# Editing a nanobody against a PemK/MazF family toxin

Our target was a type II toxin-antitoxin system PemK/MazF family toxin from the Bacteroidota/Chlorobiota group: MVKRGEIYYDLRYEYPTLGNVDDKLIIILNKIYLPTQDIIAVPVATAKTSRKYNHGCNQRVGIFYLEANKDFFTNNTCVQLFVLNSGKTITEEKFQEKLNSKTMISKGILKSETIIKLVKCITDLKDDIPEFLHPFLF

Our starting nanobody, numbered sequentially along the chain, was: QVQLVESGGGLVQAGGSLRLSCAASGITSPLAAMAWYRQDPGKQRALVARIFLRPSPHYDDSVKGRFTISRDNAKNTVHLQMNSLKPEDTAVYYCNAMSDYDLDLYWGQGTQVTVSS

Predicted starting complex, target first:
Amino acid sequence: MVKRGEIYYDLRYEYPTLGNVDDKLIIILNKIYLPTQDIIAVPVATAKTSRKYNHGCNQRVGIFYLEANKDFFTNNTCVQLFVLNSGKTITEEKFQEKLNSKTMISKGILKSETIIKLVKCITDLKDDIPEFLHPFLF
Amino acid sequence: QVQLVESGGGLVQAGGSLRLSCAASGITSPLAAMAWYRQDPGKQRALVARIFLRPSPHYDDSVKGRFTISRDNAKNTVHLQMNSLKPEDTAVYYCNAMSDYDLDLYWGQGTQVTVSS
Repeated sequence: MVKRGEIYYDLRYEYPTLGNVDDKLIIILNKIYLPTQDIIAVPVATAKTSRKYNHGCNQRVGIFYLEANKDFFTNNTCVQLFVLNSGKTITEEKFQEKLNSKTMISKGILKSETIIKLVKCITDLKDDIPEFLHPFLF
Repeated sequence: QVQLVESGGGLVQAGGSLRLSCAASGITSPLAAMAWYRQDPGKQRALVARIFLRPSPHYDDSVKGRFTISRDNAKNTVHLQMNSLKPEDTAVYYCNAMSDYDLDLYWGQGTQVTVSS
């Protein structure tokens, strides 16, 4: 039972690029969650400086930038939408296993206005997102 | 420490082809995105083509069907195959990359492409 914009701490997040495992905050992006569907989520990273990215959607690099203290995050934050390009998902079974083993921890949810802007940014990246993910995101 | 080095530019007649290459060195984390930009005198750099990890590239409308971007993730290289070249394609072309861990942006020094009529 996850909702779009929910934030989880994943202690063993696997990046698609290297298969490296790291702890990451992730944001749930599924438009409608059904219990048998894969979970679509992207990680976030603290931005070192705000000068790299414009506030909001940075379509050229697939980053949605959140200014510190405007939502859940206390630091300037890059939501890594480019990860959607990989087609990576988390199965319902694996997500529940992580919740049960406490390697996935619920942390909060984005404000509704942030979710609206985030969804628009995802829509602007639609052509970079594999088609099999589209029914779950749009 | 990260360095991007472009090669493959030069002079070519209209209708001809060039293949630009960009090699990344000093990499401490994987590259999430690689791209080619062009710069005309007195203008800002403009995106020509971009590729993430999956081959579903984005192209500027003016080059669709003529240019192809590809990347070799094992070698940290990106290529731009430029076919059916026009005099309007004349510019300095820059390689650009974004790391996936720290999200830093890196730029090459540029390579000149000149298309003669």

Every structure and binding outcome I describe was predicted by a computer model, and none was measured.

## Arg50Leu/Asp104Ser

Arg50Leu/Asp104Ser weakened predicted binding, so the starting design remained the reference, our best so far. In CDR2, Arg50 had formed a salt bridge with target Asp128 and hydrogen bonds to the target backbone at Gln59 and Arg60. In CDR3, Asp104 had paired with target Lys52. Removing both charges left no reliable pose, and I cannot say which loss mattered more.

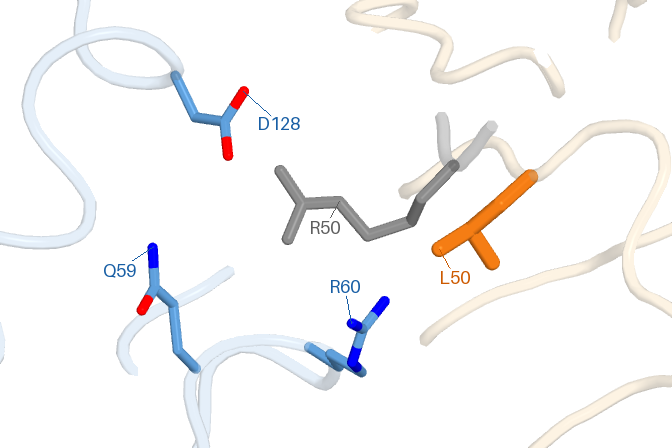
Arg50Leu beside target Gln59, Arg60 and Asp128, with the old side chain gray, the new one orange and target residues blue. The close-ups each come from a single predicted structure, whose polar contacts are dashed; the discussion ignores those that don't recur across predictions.

## Met98Ile

Introducing Met98Ile into CDR3 lowered predicted affinity. Methionine had rested against target Val61 and Phe82, while the new design could not be placed with confidence. Isoleucine is also hydrophobic, but its branch near the backbone may have fitted poorly.

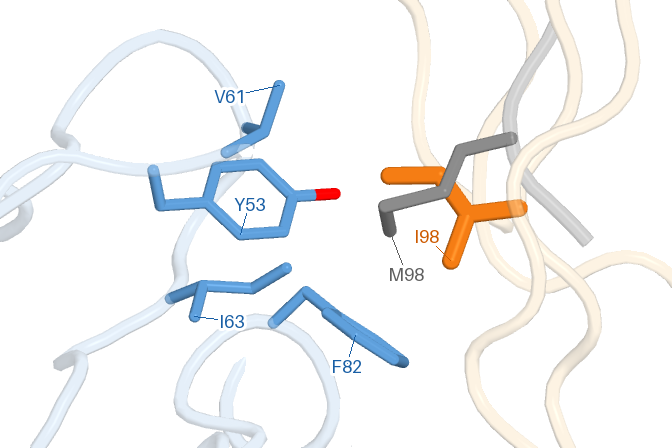
Met98Ile among target Tyr53, Val61, Ile63 and Phe82.

## Ser56Tyr/Leu103Phe

As I read the prediction, Ser56Tyr/Leu103Phe was a loss for binding. Ser56 in CDR2 had hydrogen-bonded to the backbone of target Asp127, and Leu103 in CDR3 had nestled among target Tyr53, Ile63, Cys78 and Phe82. Either new ring might have crowded its site, but the pose was too uncertain to tell.

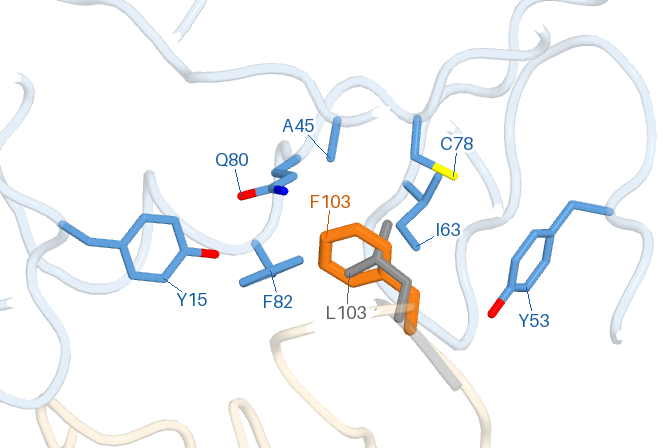
Leu103Phe among target Tyr53, Ile63, Cys78 and Phe82.

## Tyr101Arg

Once Tyr101Arg was in CDR3, predicted affinity was higher, and this design became the reference. Tyrosine had grazed target Asp22, and arginine only brushed target Asn20, while binder Asp102 gained contact with target Lys48. A positive charge near Asp22 may have helped, though these light contacts hardly explained the gain.

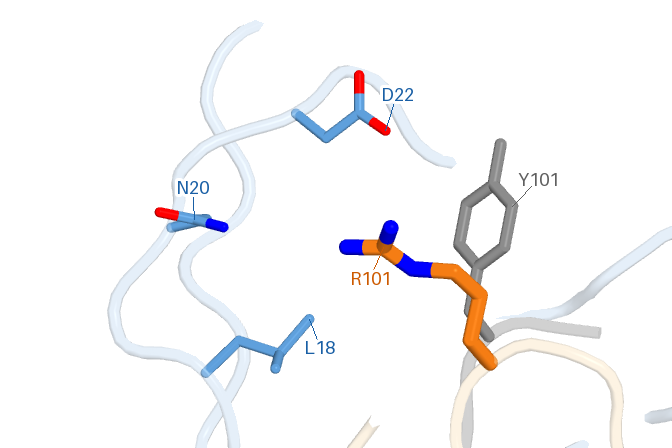
Tyr101Arg near target Leu18, Asn20 and Asp22.

## Phe52Tyr/Leu105Met

Phe52Tyr/Leu105Met was evaluated for binding, and the computed call was strongly unfavorable. Phe52 in CDR2 had sat against target Val61, Phe82, Asn85 and Asp128, and Leu105 in CDR3 against target Tyr53. No dependable pose emerged. Burying a new hydroxyl could have been costly, but the methionine may share the blame.

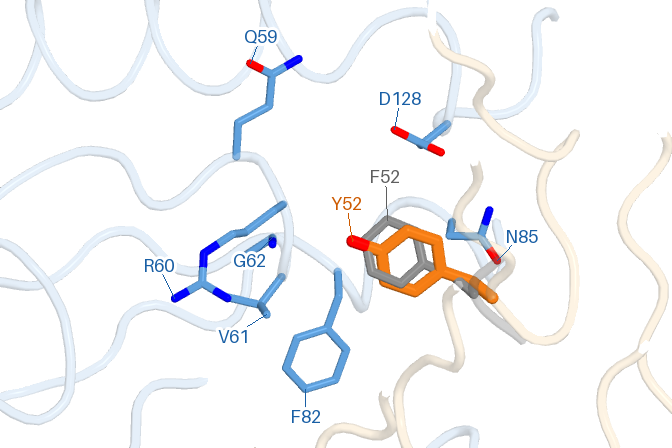
Phe52Tyr, laid onto the earlier design's pose, among target Val61, Phe82, Asn85 and Asp128.

## Arg50Lys

Arg50Lys sharply weakened predicted binding. The arginine had linked target Asp128 with the backbone of target Gln59, and with lysine the binder's placement became uncertain. I infer that positive charge alone was insufficient, and that the site favored arginine's reach and its several hydrogen-bond donors.

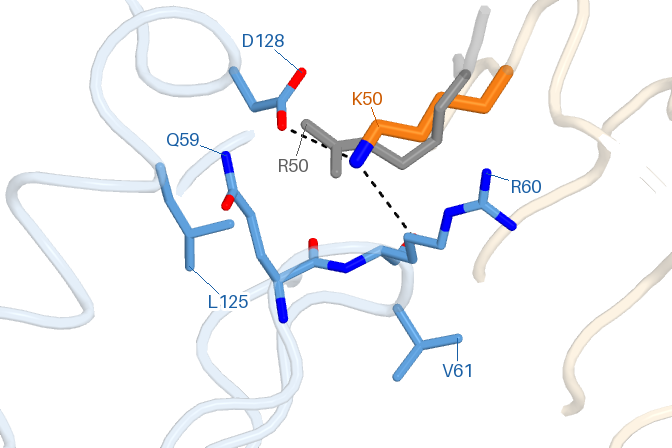
Arg50Lys beside target Gln59, Arg60 and Asp128.

## Ala32Gly

Introducing Ala32Gly into CDR1 raised predicted affinity and gave us a new reference. Alanine had leaned on target Phe82, which glycine scarcely reached. However, binder Leu53 now met that ring, and binder Asp100 gained a backbone hydrogen bond to target Gln80. Removing a methyl group perhaps let the neighboring loops settle closer.

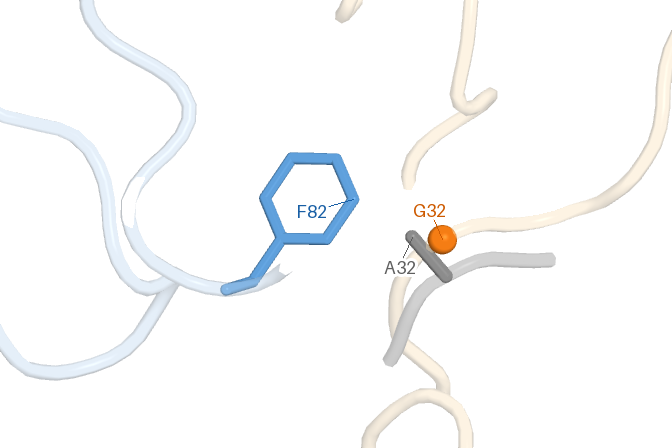
Ala32Gly next to target Phe82.

## Arg101Gly

To my eye, Arg101Gly was a large loss for predicted binding. In the reference, Arg101 had by now formed a salt bridge with target Asp22. Glycine could not supply that charge and may also have loosened CDR3, and the design found no convincing pose.

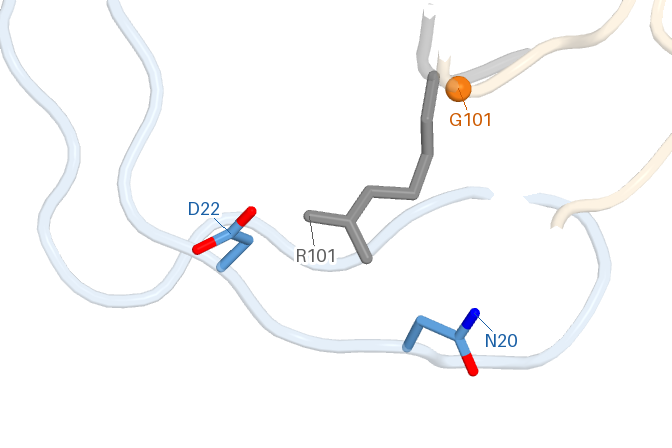
Arg101Gly near target Asn20 and Asp22.

## Ala33Val/Leu53Ile

With Ala33Val/Leu53Ile in the sequence, expected affinity was higher, and both replacements entered the reference. In CDR1, Ala33 had lacked a steady partner, whereas the larger valine reached target Phe82. In CDR2, Ile53 gave up leucine's contacts with target Thr17 and Phe82, keeping the contact with Ser86 and the backbone hydrogen bond to Asn85.

Other contacts shifted too: binder Ser56 gained a hydrogen bond to target Asp128, while binder Arg50 lost its bond to target Gln59. Valine may have covered Phe82 better, but neither replacement was tried alone.

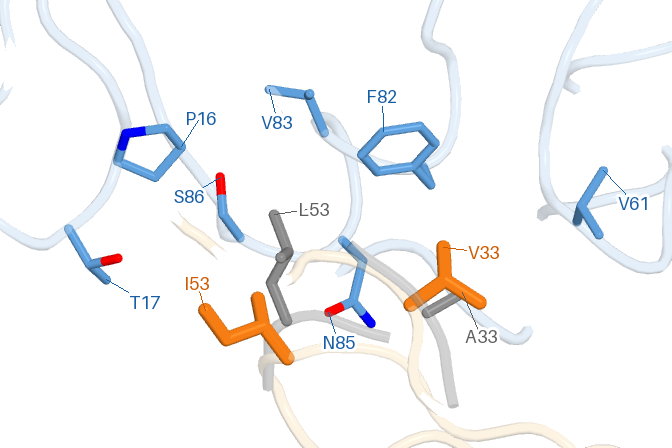
Ala33Val/Leu53Ile with target Thr17, Phe82, Asn85 and Ser86.

## Asp100Glu

When Asp100Glu was evaluated, the call on predicted binding was neutral, so the reference kept aspartate. This CDR3 residue had touched target Tyr15 and Phe82 and made a backbone hydrogen bond to Gln80. The longer glutamate preserved all that and reached target Pro16 and Val83, yet the added contact brought no clear benefit.

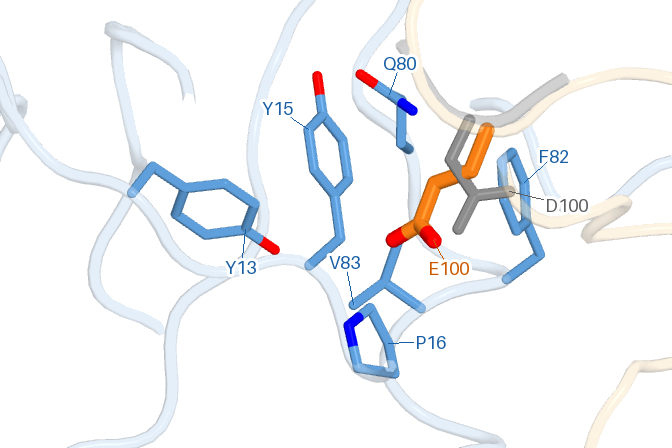
Asp100Glu among target Tyr15, Pro16, Gln80, Phe82 and Val83.

## Ser29Phe

Ser29Phe greatly weakened modelled binding. This CDR1 serine had only skimmed target Leu18 and Asn20, and the new design had no trustworthy pose. Such faint contacts explained little, though the loop may have lacked room for a ring.

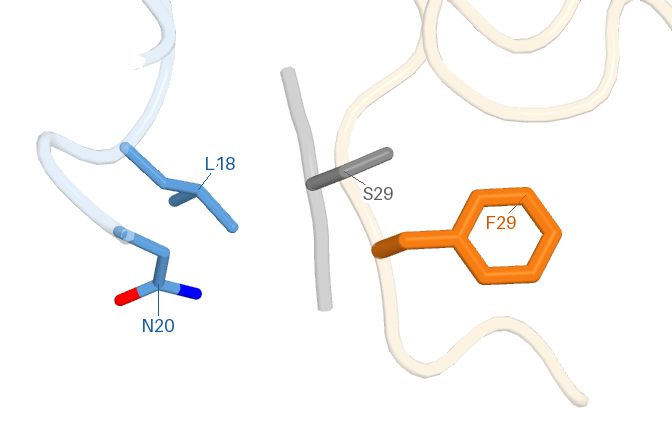
Ser29Phe near target Leu18 and Asn20.

## Arg54Leu

Putting Arg54Leu into CDR2 lowered predicted affinity steeply. Arginine had lain against target Asn85 and Pro130, hydrogen-bonding to Asn85 through its own backbone and also to the backbone of target Ser86. Leucine left the pose unresolved, plausibly because its side chain is shorter and cannot donate hydrogen bonds.

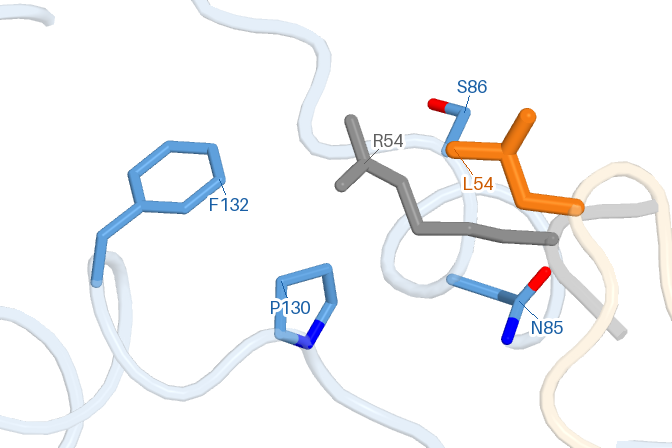
Arg54Leu beside target Asn85, Ser86, Pro130 and Phe132.

## Pro30Gly/Asp100Glu

The way I saw it, Pro30Gly/Asp100Glu was a gain for predicted binding, and this design became the reference. In CDR1, proline had pressed on target Tyr15 and Leu18, whereas glycine made only glancing contacts. Glu100 kept aspartate's partners and added target Pro16 and Thr17, hydrogen-bonding to both the side chain and backbone of Thr17. Binder Arg101 switched its backbone hydrogen bond from target Lys24 to Tyr15, and binder Arg50 regained target Gln59.

Remember that Asp100Glu alone had been neutral. Glycine therefore seemed to matter, either by itself or by giving glutamate access to Thr17.

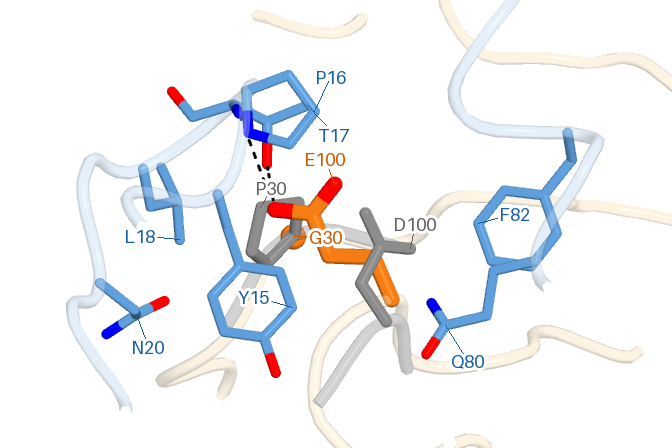
Pro30Gly/Asp100Glu with target Tyr15, Pro16, Thr17, Leu18 and Phe82.

## Gly30Tyr/Arg101Asn

Once Gly30Tyr/Arg101Asn was in place, computed affinity was much lower. Tyr30 settled on target Thr17. Asn101 still touched target Tyr15 but lost arginine's backbone hydrogen bond to it, along with the Asn20 contact and the Asp22 salt bridge. Binder Thr28 also lost its backbone bond to target Asn20. The missing charge recalled Arg101Gly, although tyrosine's bulk may have contributed.

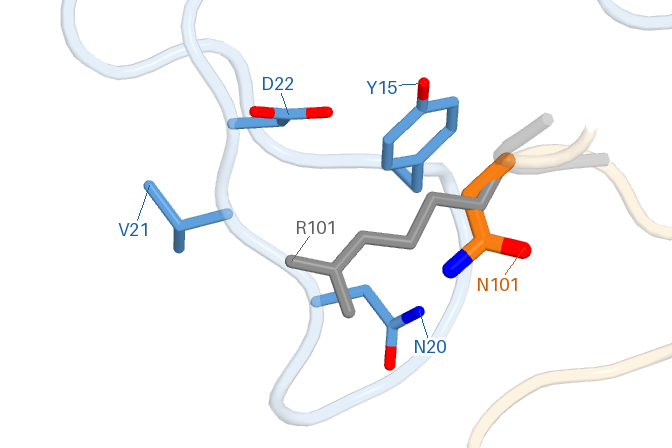
Arg101Asn beside target Tyr15, Asn20 and Asp22.

## Phe52Met

Phe52Met was assessed for binding, and the predicted verdict was unfavorable. Methionine retained target Phe82, Asn85 and Asp128 but lost Val61, which binder Val33 picked up. Binder Arg50 again lost its bond to target Gln59. I suspect the flat ring filled this site better than a flexible chain.

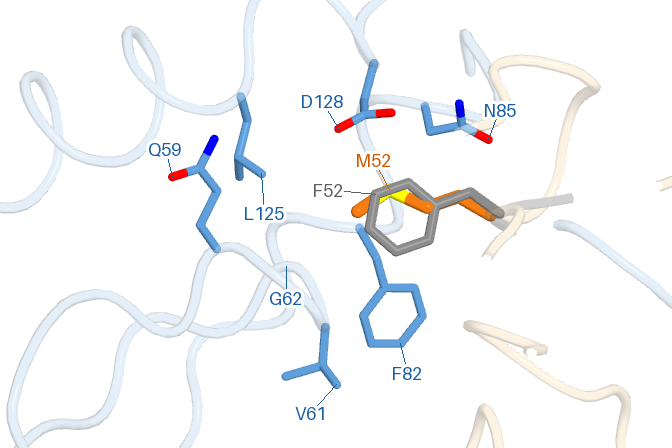
Phe52Met among target Gln59, Val61, Phe82, Asn85 and Asp128.

## Gly30Asp/Asp102Thr

Gly30Asp/Asp102Thr weakened expected binding. Position 30 stayed only lightly engaged, and Thr102 dropped aspartate's faint contact with target Lys48. The clearer losses were next door: binder Thr28 lost its backbone bond to target Asn20, and binder Arg101 lost its backbone bond to target Tyr15 and its packing against Asp22. Either replacement could have shifted these loops.

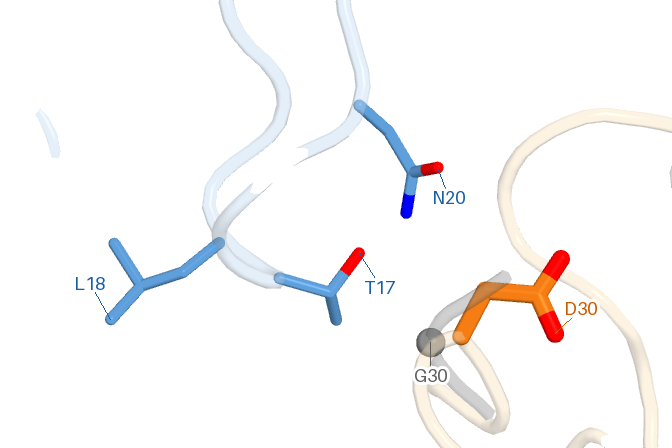
Gly30Asp near target Thr17, Leu18 and Asn20.

## Met98Leu

Introducing Met98Leu kept predicted affinity about the same, and the reference retained methionine. Methionine had rested on target Ile63 and Phe82, while leucine merely brushed these and target Tyr53. Since looser contact was tolerated, isoleucine's earlier setback more likely reflected its shape than a need for methionine.

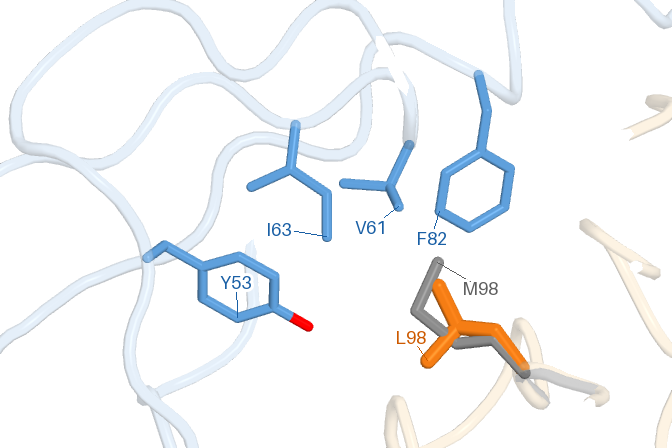
Met98Leu among target Tyr53, Val61, Ile63 and Phe82.

## Pro30Gly/Ala32Gly/Ala33Val/Leu53Ile/Asp100Glu/Tyr101Arg

Together, these replacements made the best design, which had a confidently modelled interface and was predicted to bind far better than the start.

Its sequence was: QVQLVESGGGLVQAGGSLRLSCAASGITSGLGVMAWYRQDPGKQRALVARIFIRPSPHYDDSVKGRFTISRDNAKNTVHLQMNSLKPEDTAVYYCNAMSERDLDLYWGQGTQVTVSS

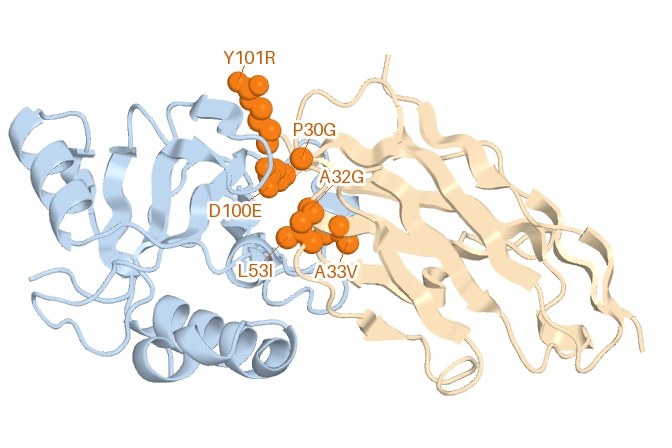
The whole final complex, with the target pale blue, the binder pale orange and side chains that differ from the start as orange spheres.

So what did this target want? The predictions favored a hydrophobic collar around target Phe82, built from binder Val33, Phe52, Leu103 and Met98, with leucine tolerated at 98. Around it, they favored arginines: Arg50 for target Asp128 and the Gln59 and Arg60 backbone, Arg54 for target Asn85 and Pro130, and Arg101 for target Asp22. They also favored glycine at binder position 32, and Gly30 together with a Glu100 that hydrogen-bonded to target Thr17.

They argued against replacing those arginines, even with lysine at 50, and against isoleucine at 98, methionine at 52 or phenylalanine at 29. Designs with new aromatic side chains at 30, 52, 56 or 103 also fared worse, but those came as paired replacements, so I would hold that warning more loosely.